A protein surface that mixes charged side chains with small nonpolar patches poses an awkward chemical problem. Covering the patches releases water favorably, but covering a charge costs energy unless the binder supplies a partner for it. The target here, a ketosteroid isomerase-like protein from Alphaproteobacteria, has such a surface, and the binder is a nanobody. Every structure and binding outcome below is a computational prediction, not a measurement.

Target sequence: MTGKELAEAVFGRVDAMKPEAFAELLTEDGSFTFGNFPAAVGREAAAQAVSDFFAGIDGISHDIQDVWESGDTVIVKLGVTYDRKDGQSITLPCANIWTCRDGKIADYRIYMDVNPVFA

Starting nanobody: QVQLVESGGGLVQSGDSLRLSCTASGRNLDFSLMGWYRQAPGKRRELVADILRSGSAYYADSVKGRFTISRDNTKDTVYLQMNSLKPEDTAVYYCNAFDFSDNRNYWGKGTQVTVSS

Backbone model:
């Protein structure tokens, strides 16, 4: 599975707002880190973190702009559109950096300023 | 009103094959993701396989190499070919589809698959 195929698999499931399906793409001990927040470790914790985020929005869509691979590292440049609770939509720049193991993601990191989603 | 209808379940012996199908009915169907989940007694529902409109498929580790998912976008139908079935595959299998146009997941009522040793 290429880094682009993995990104499509990940964001297809996140955009479907399916936190458990997303978490299955992590290793069993995988970590999920959003910006400066503490890492959620393990599939259950990662699914919960994503589920909690989804409670604050009405929809999400990822536009994959570029994907780079170097060894076990995948880097994804994104535009992310959020449907806000107030009825407005906003598109923000985002990067993801993943470390992969055995075809799954062992370390999932999100780099963005998410504050405009909740302003 | 969107409805998903599964078919193809049944009772089989270890080593046998089954093919599940799920057809959606409704208006203006445009599913970005279709897939199969399963739930065994006393266990959580788990993802078995799913497939994007592009044909990009994902498989749970427990079914890799044995199961194949496919979809026919012109018929709004998803298939699960299940080969080399094991007693551990015994579950109710649920069809799932996500419609990006309304941000909603749709679920079938499920079809029983039972694999005897």
């Amino acid at each position: 599975m290429t880094g682009k195929e993995l990104a499509e698999a990940v964001f297809g499931r996140v955009d479907a707002m399916k936190p458990e399906a997303f978490a299955e793409l992590l290793t069993e001990d995988g970590s999920f880190t959003f910006g400066n927040f503490p890492a959620a470790v393990g599939r259950e914790a990662a699914a919960q973190a994503v589920s909690d985020f989804f409670a604050g929005i009405d929809g999400i869509s990822h536009d994959i702009q570029d994907v780079w691979e170097s060894g076990d590292t995948v880097i994804v440049k994104l535009g992310v559109t959020y449907d806000r609770k107030d009825g407005q939509s906003i598109t923000l720049p985002c990067a993801n950096i993943w470390t992969c193991r055995d075809g799954k993601i062992a370390d999932y990191r999100i780099y963005m300023d998410v504050n405009p989603v909740f302003a | 009103q969107v409805q998903l209808v599964e078919s193809g379940g049944g009772l089989v012996q270890s080593g046998d094959s089954l093919r599940l199908s799920c057809t959606a009915s409704g208006r203006n169907l445009d599913f970005s993701l279709m897939g199969w989940y399963r739930q065994a007694p006393g266990k959580r529902r788990e993802l078995v396989a799913d497939i994007l409109r592009s044909g990009s498929a994902y498989y749970a580790d427990s079914v890799k190499g044995r199961f194949t998912i496919s979809r026919d976008n012109t018929k709004d139908t998803v298939y699960l070919q299940m080969n080399s079935l094991k007693p551990e595959d015994t579950a109710v299998y649920y069809c799932n589809a996500f419609d990006f146009s309304d941000n909603r997941n749709y679920w079938g009522k499920g079809t029983q698959v039972t694999v005897s040793s």

Residues are numbered sequentially along each chain, not by an antibody scheme. All replacements are in the binder, whose variable loops are CDR1, CDR2 and CDR3. Each mutant is built on and compared with the reference, the best design so far. At first this is the starting nanobody, which has no reliably predicted position on the target.

## Mutant 1: N103D and N105E

Judged against the reference, the N103D and N105E mutant has a looser predicted hold on the target. Two neutral amides in CDR3 become acids, but neither design docks convincingly, so no contact explains the loss.

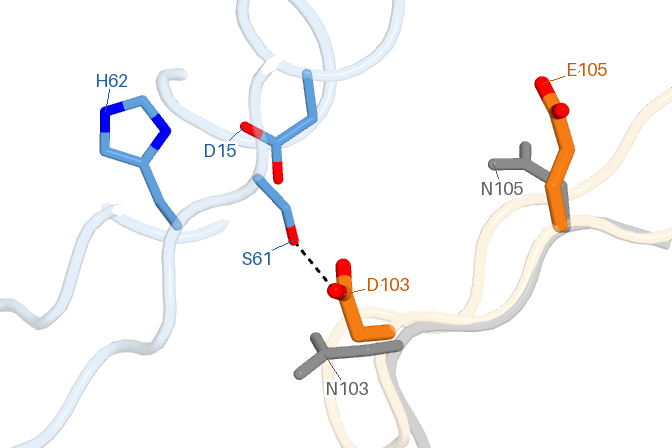
N103D and N105E near target D15, S61 and H62, with old side chains gray, new ones orange and target residues blue. Dashes in these pictures mark polar contacts in a single prediction; the text goes by what most predictions agree on, which may be fewer bonds.

## Mutant 2: F100Y and N105T

Together, F100Y and N105T push predicted binding downward. One adds a hydroxyl to a CDR3 ring, and the other puts a branched alcohol in place of an amide. The binder's placement stays uncertain.

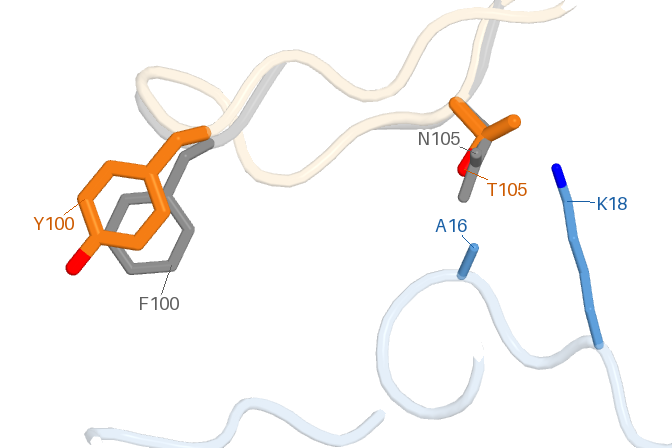
F100Y and N105T with target A16 and K18.

## Mutant 3: Y58R and F98Q

Y58R and F98Q are expected to lower affinity for the target. Aromatic rings in CDR2 and CDR3 give way to flexible polar chains. That might remove useful packing surface, but there is no trustworthy complex to check.

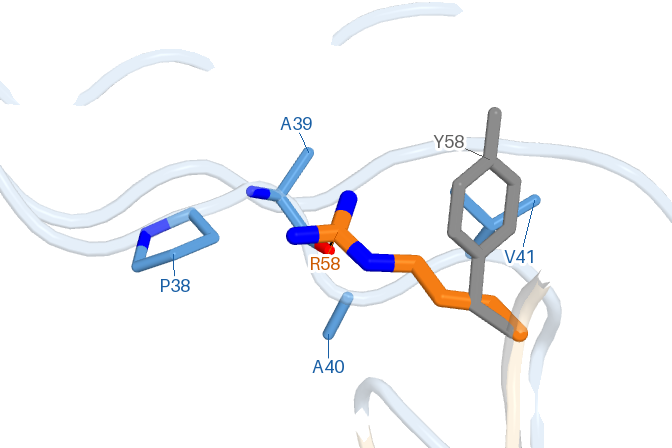
Y58R with target P38, A39, A40 and V41.

## Mutant 4: L33V and N96S

With L33V and N96S, the modelled grip is weaker than that of the reference. Both side chains get shorter, one in CDR1 and one in CDR3, and no dependable binding mode appears.

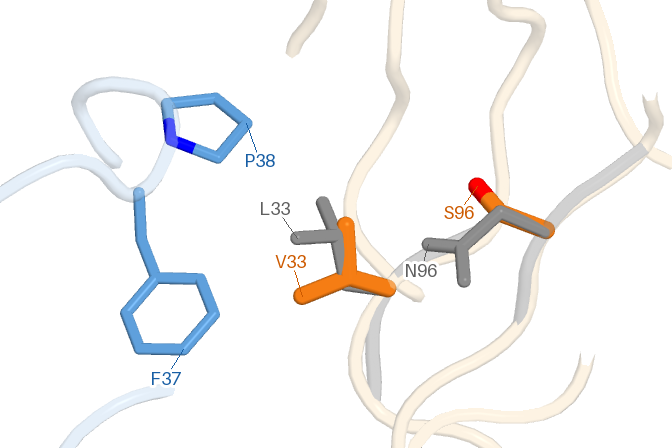
L33V and N96S with target F37 and P38.

## Mutant 5: D50L and N105Q

D50L and N105Q send computed binding down. CDR2 trades a charge for a hydrocarbon, and a CDR3 amide grows longer. Again the docking is too uncertain to supply a cause.

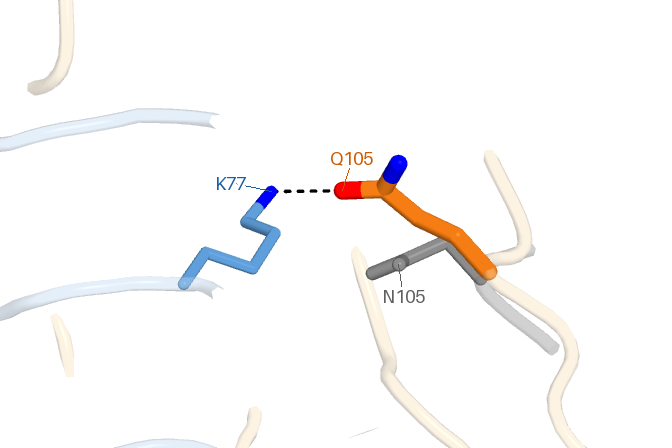
N105Q with target K77.

## Mutant 6: L52P and F100L

L52P and F100L are predicted to reduce affinity. Proline restricts the CDR2 backbone, while leucine removes a ring from CDR3, but neither can be tied to a contact. The starting nanobody remains the reference.

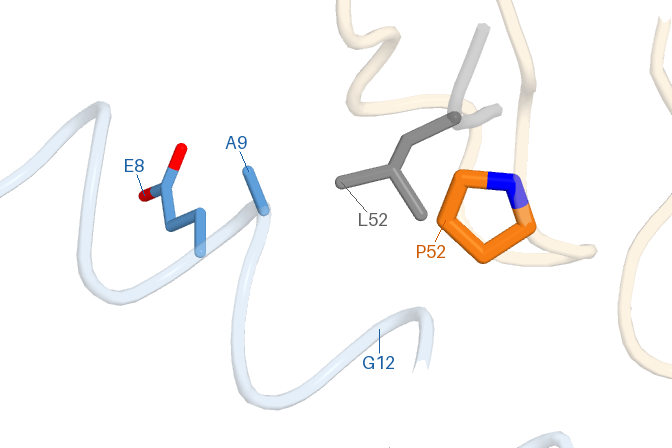
L52P with target E8, A9 and G12.

## Mutant 7: F100K and N103R

Judged against the reference, the F100K and N103R mutant has a far firmer predicted hold. A well-defined complex now emerges. In CDR3, R103 lies against target I60 and S61 and forms a salt bridge with target D83, while K100 only grazes target S61. Arginine suits such a spot, since its long stem can pack while its tip pairs with an acid. It looks like the larger contributor, though the replacements are not tested separately. Both are carried forward in the new reference.

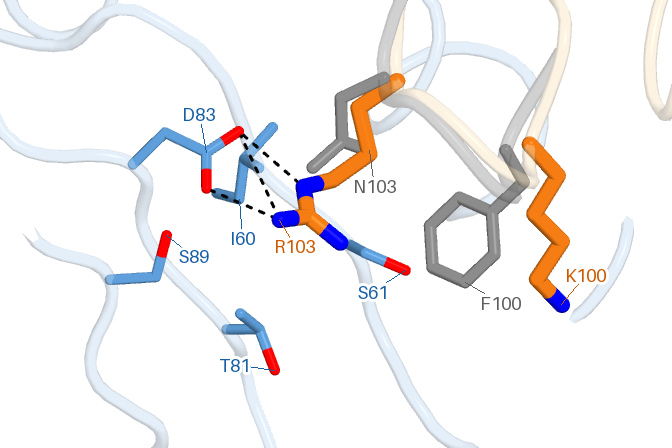
F100K and N103R with target I60, S61, T81, D83 and S89.

## Mutant 8: D50W and Y58T

D50W and Y58T push predicted binding sharply downward. In the reference, CDR2 faces the target's helices: binder D50 forms a salt bridge with target R13, and binder Y58 rests on target A21 and E24. The mutant no longer docks reliably. A bulky, neutral tryptophan cannot balance the arginine's charge, which is a plausible cause, although the tyrosine is lost too.

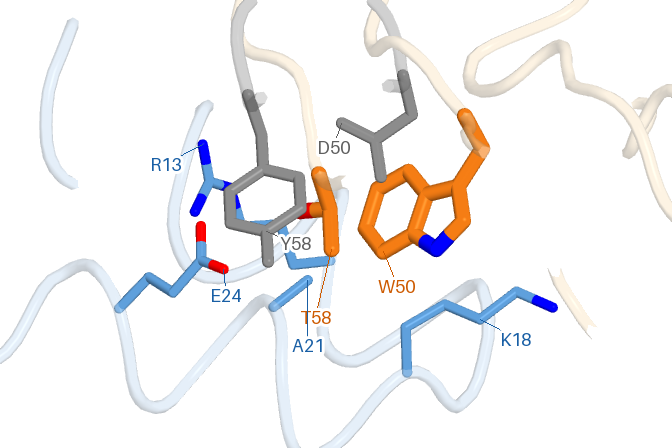
D50W and Y58T with target R13, K18, A21 and E24.

## Mutant 9: L52A and Y58F

L52A and Y58F are expected to lower affinity greatly. Binder L52 covers target A9, G12 and R13, whereas A52 merely brushes target E8. The ring at binder position 58 moves from target A21 and E24 to R13 and L25, and binder R103 leaves target I60. Small alanine and glycine residues expose a shallow patch of helix, and leucine probably fills it in a way alanine cannot.

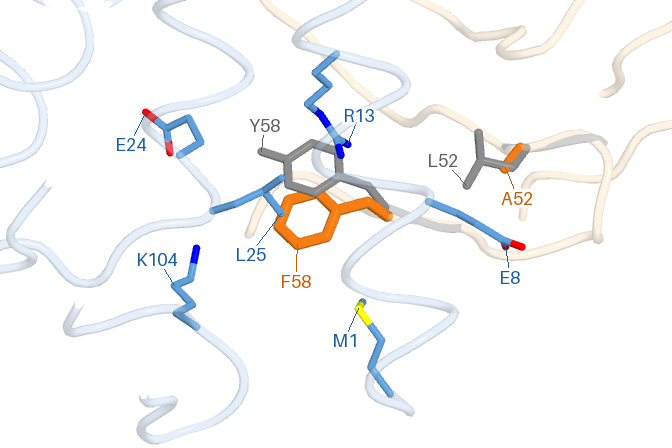
L52A and Y58F with target E8, R13, E24 and L25.

## Mutant 10: D50L and F98R

With D50L and F98R, the modelled hold is much looser. The reference pairs binder D50 with target R13 and lays binder F98 on target D15 and A16, but the mutant has no credible placement. Losing the acid could account for this, as could swapping a packing ring for a charge.

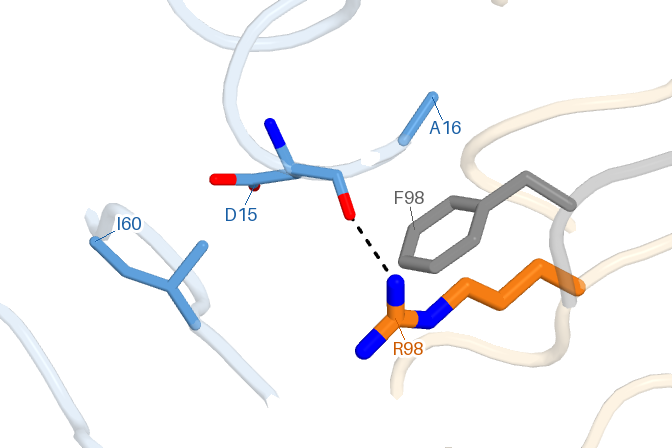
F98R with target D15, A16 and I60.

## Mutant 11: S56A and R103N

S56A and R103N drive computed binding far down. Binder S56, in CDR2, makes a backbone hydrogen bond to target R13, while A56 keeps no consistent contact. Binder N103 only skims target D15, I60 and D83, giving up the arginine's packing and salt bridge. K100 is still present, so it evidently cannot make up for these losses.

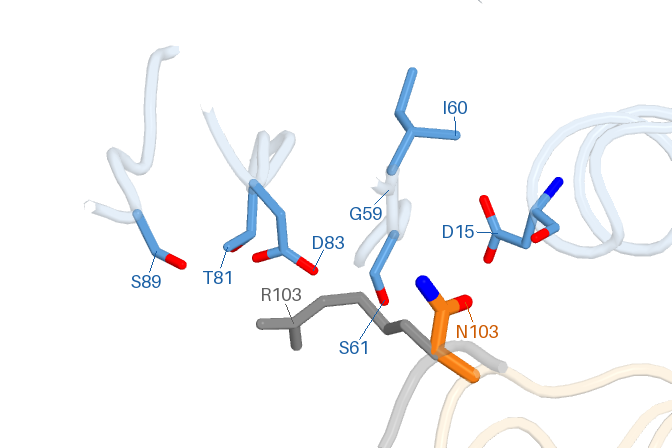
R103N with target D15, I60, S61 and D83.

## Mutant 12: L29I and Y58S

L29I and Y58S are expected to raise affinity. CDR1 position 29 has no lasting contact before or after. Binder S58 gives up the tyrosine's packing and only lightly touches target R13, E24 and L25.

The gains lie elsewhere. Framework L47 settles on target A21, binder D50 packs against target R13, and framework D61 forms a salt bridge with target R43. Meanwhile, binder L33 loses its packing on target K18, and binder R103 on target I60 and S61. The smaller serine may let the nanobody reseat itself, although threonine here brought no rescue alongside D50W. Both replacements enter the reference.

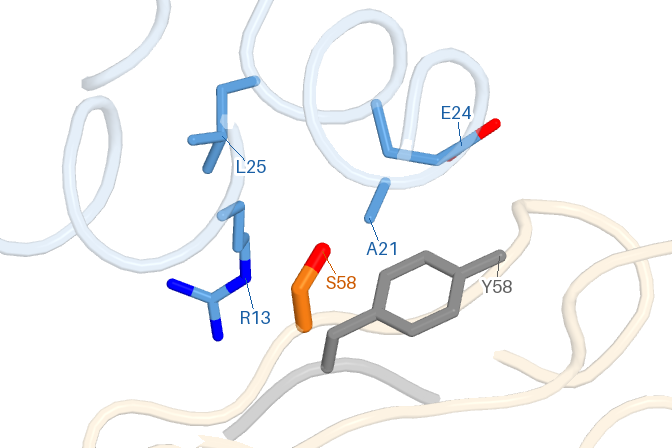
Y58S with target R13, A21, E24 and L25.

## Mutant 13: N96L and R103N

Judged against the reference, the N96L and R103N mutant has a looser predicted hold. Binder N96 hydrogen-bonds to target K18, whereas L96 can only lean against it. Binder N103 again lacks the salt bridge to target D83. Packing also disappears between binder L33 and target A16, and between binder Y37 and target K18. Depriving the target's charged groups of polar partners is a likely cost.

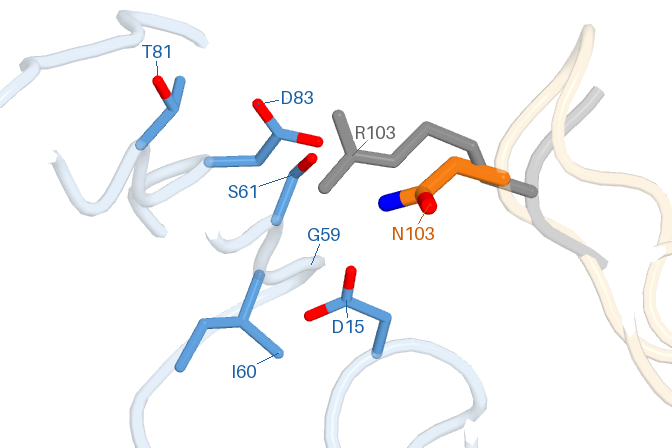
R103N with target D15, G59, I60 and D83.

## Mutant 14: D50N and I51T

D50N and I51T push predicted binding steeply downward. Binder N50 hydrogen-bonds to target R13 but loses the aspartate's packing and salt bridge, while position 51 just grazes that arginine either way. An added hydrogen bond from binder S56 to target R13 does not compensate. Asparagine is nearly the shape of aspartate, so the charge itself seems important, though I51T could also disturb CDR2.

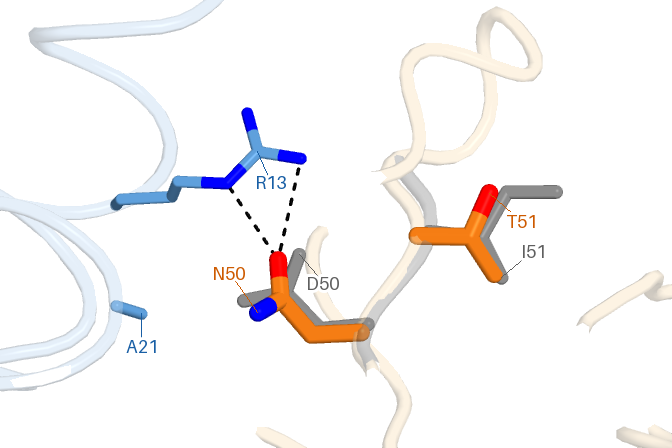
D50N and I51T with target R13 and A21.

## Mutant 15: R103G and N105F

R103G and N105F are expected to cut affinity severely. Glycine has no side chain with which to reach target D83. Binder F105 packs against target K18 but gives up the hydrogen bond from N105 to the backbone of target A16. Binder L47 and D50 also lose packing, on target A21 and R13 respectively. New nonpolar contact apparently does not repay these losses.

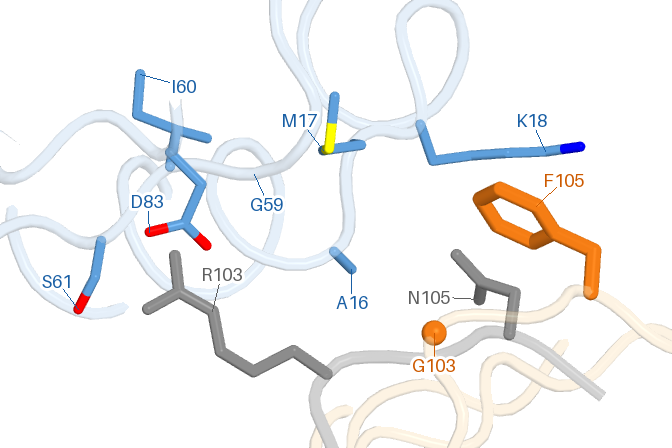
R103G and N105F with target A16, K18, I60 and D83.

## Mutant 16: I51E and S56R

With I51E and S56R, the modelled grip is far weaker. Binder E51 loses the isoleucine's faint contact with target R13. Binder R56 trades the backbone hydrogen bond to target R13 for salt bridges with target E5 and E8. Binder L52 shifts from target G12 toward E8, and packing is lost from binder L33 to target A16 and from binder D50 to target R13. The new salt bridges may draw CDR2 out of a better position, or a charge at 51 may unsettle the loop.

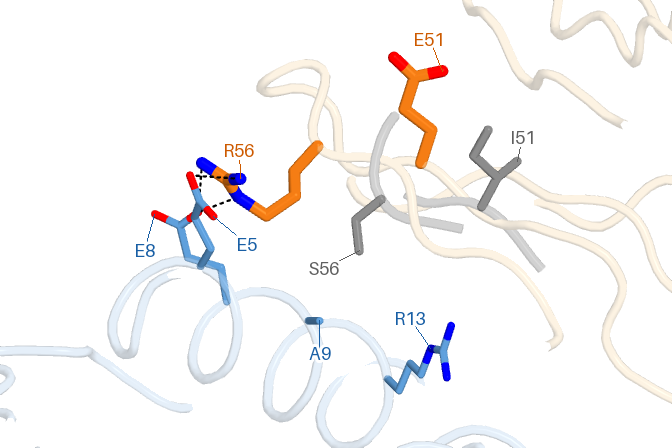
I51E and S56R with target E5, E8, A9 and R13.

## Mutant 17: L33Y and N105D

L33Y and N105D push predicted binding upward. Binder L33 packs on target R13 and A16, and the broader tyrosine extends that coverage to K18 and A21. Binder D105 exchanges the hydrogen bond to the backbone of target A16 for a salt bridge with target K18. The lysine thus has a ring to pack against and an acid to pair with, a plausible basis for the gain.

Binder S56 adds a hydrogen bond to target R13, and binder K64 moves away from the like-charged target K104, although binder Y37 and F98 lose packing on target K18 and D15. Both replacements join the reference.

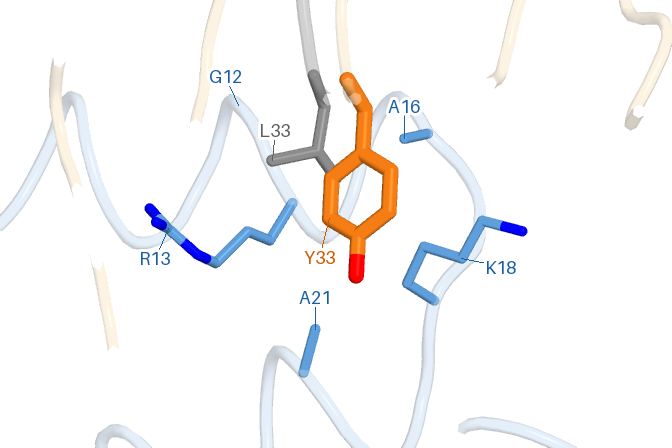
L33Y with target G12, R13, A16, K18 and A21.

## Mutant 18: S32N and Y33L

S32N and Y33L are expected to lower affinity. Binder N32 picks up only a glancing contact with target G12, where serine had nothing steady. Restoring leucine at binder position 33 forfeits the packing on target K18 and A21, and binder K64 again approaches target K104. With D105 retained, this supports a role for the tyrosine, though S32N prevents a clean test.

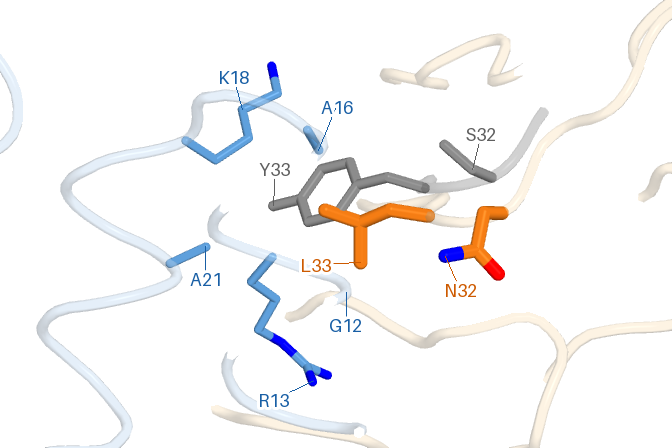
S32N and Y33L with target G12, R13, A16, K18 and A21.

## Mutant 19: L52W and S56R

Judged against the reference, the L52W and S56R mutant has a far looser predicted hold. Binder L52 fits over target A9, G12 and R13, and binder S56 hydrogen-bonds to target R13. With the larger side chains, no reliable complex remains. Crowding against the helix is a reasonable guess, but the blame cannot be divided.

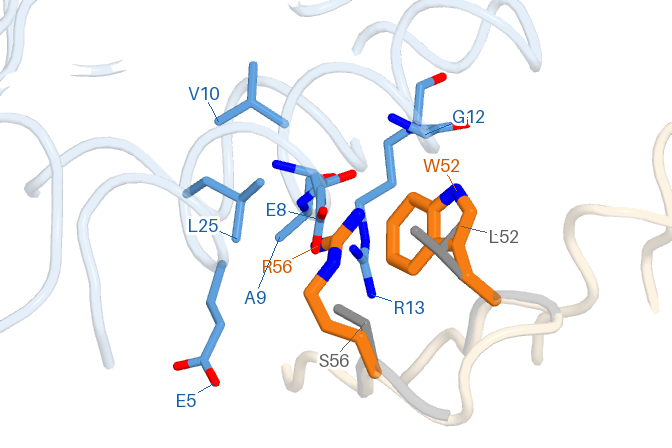
L52W and S56R overlaid on the reference complex, with target E5, E8, A9, G12 and R13.

## What the predictions favor

The best design overall is mutant 17, which carries L29I, L33Y, Y58S, F100K, N103R and N105D. It has a confidently modelled interface and is predicted to bind far better than the starting nanobody.

Final nanobody: QVQLVESGGGLVQSGDSLRLSCTASGRNIDFSYMGWYRQAPGKRRELVADILRSGSASYADSVKGRFTISRDNTKDTVYLQMNSLKPEDTAVYYCNAFDKSDRRDYWGKGTQVTVSS

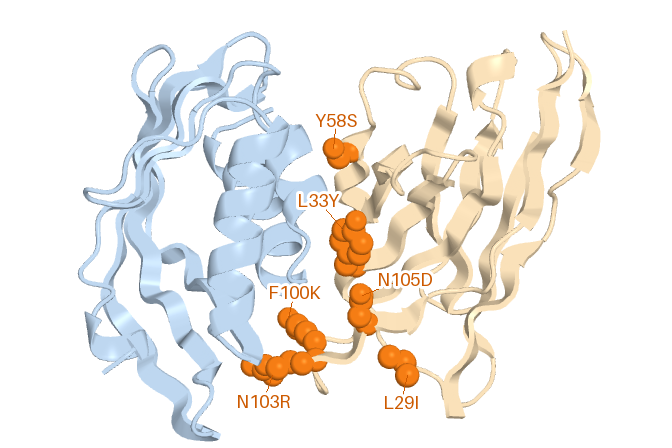
The whole final complex, with the target pale blue, the binder pale orange and side chains that differ from the start as orange spheres.

Because replacements always come in pairs, preferences at single positions are inferences. The predictions favor matching the target's charges: an acid at binder 50 for target R13, an acid at 105 and a hydrogen-bonding amide at 96 for target K18, and an arginine at 103 for target D83. Framework D61 pairs with target R43 and K104, though it remains close to the like-charged target E24.

Around these pairs, the models favor packing of the appropriate size. Binder Y33 spans target R13, A16, K18 and A21, while the medium-sized L52 covers target A9, G12 and R13. Binder F98 rests on target A16, and binder L47 on target A21 and E24. Small serines appear to suit binder position 56, which hydrogen-bonds to target R13, and position 58, which may need to leave room.

The changes to avoid, on this evidence, are removing the charge at binder 50 or 103, making 52 much smaller or larger, putting arginine at 56, and trading the polar groups at 96 and 105 for hydrocarbon.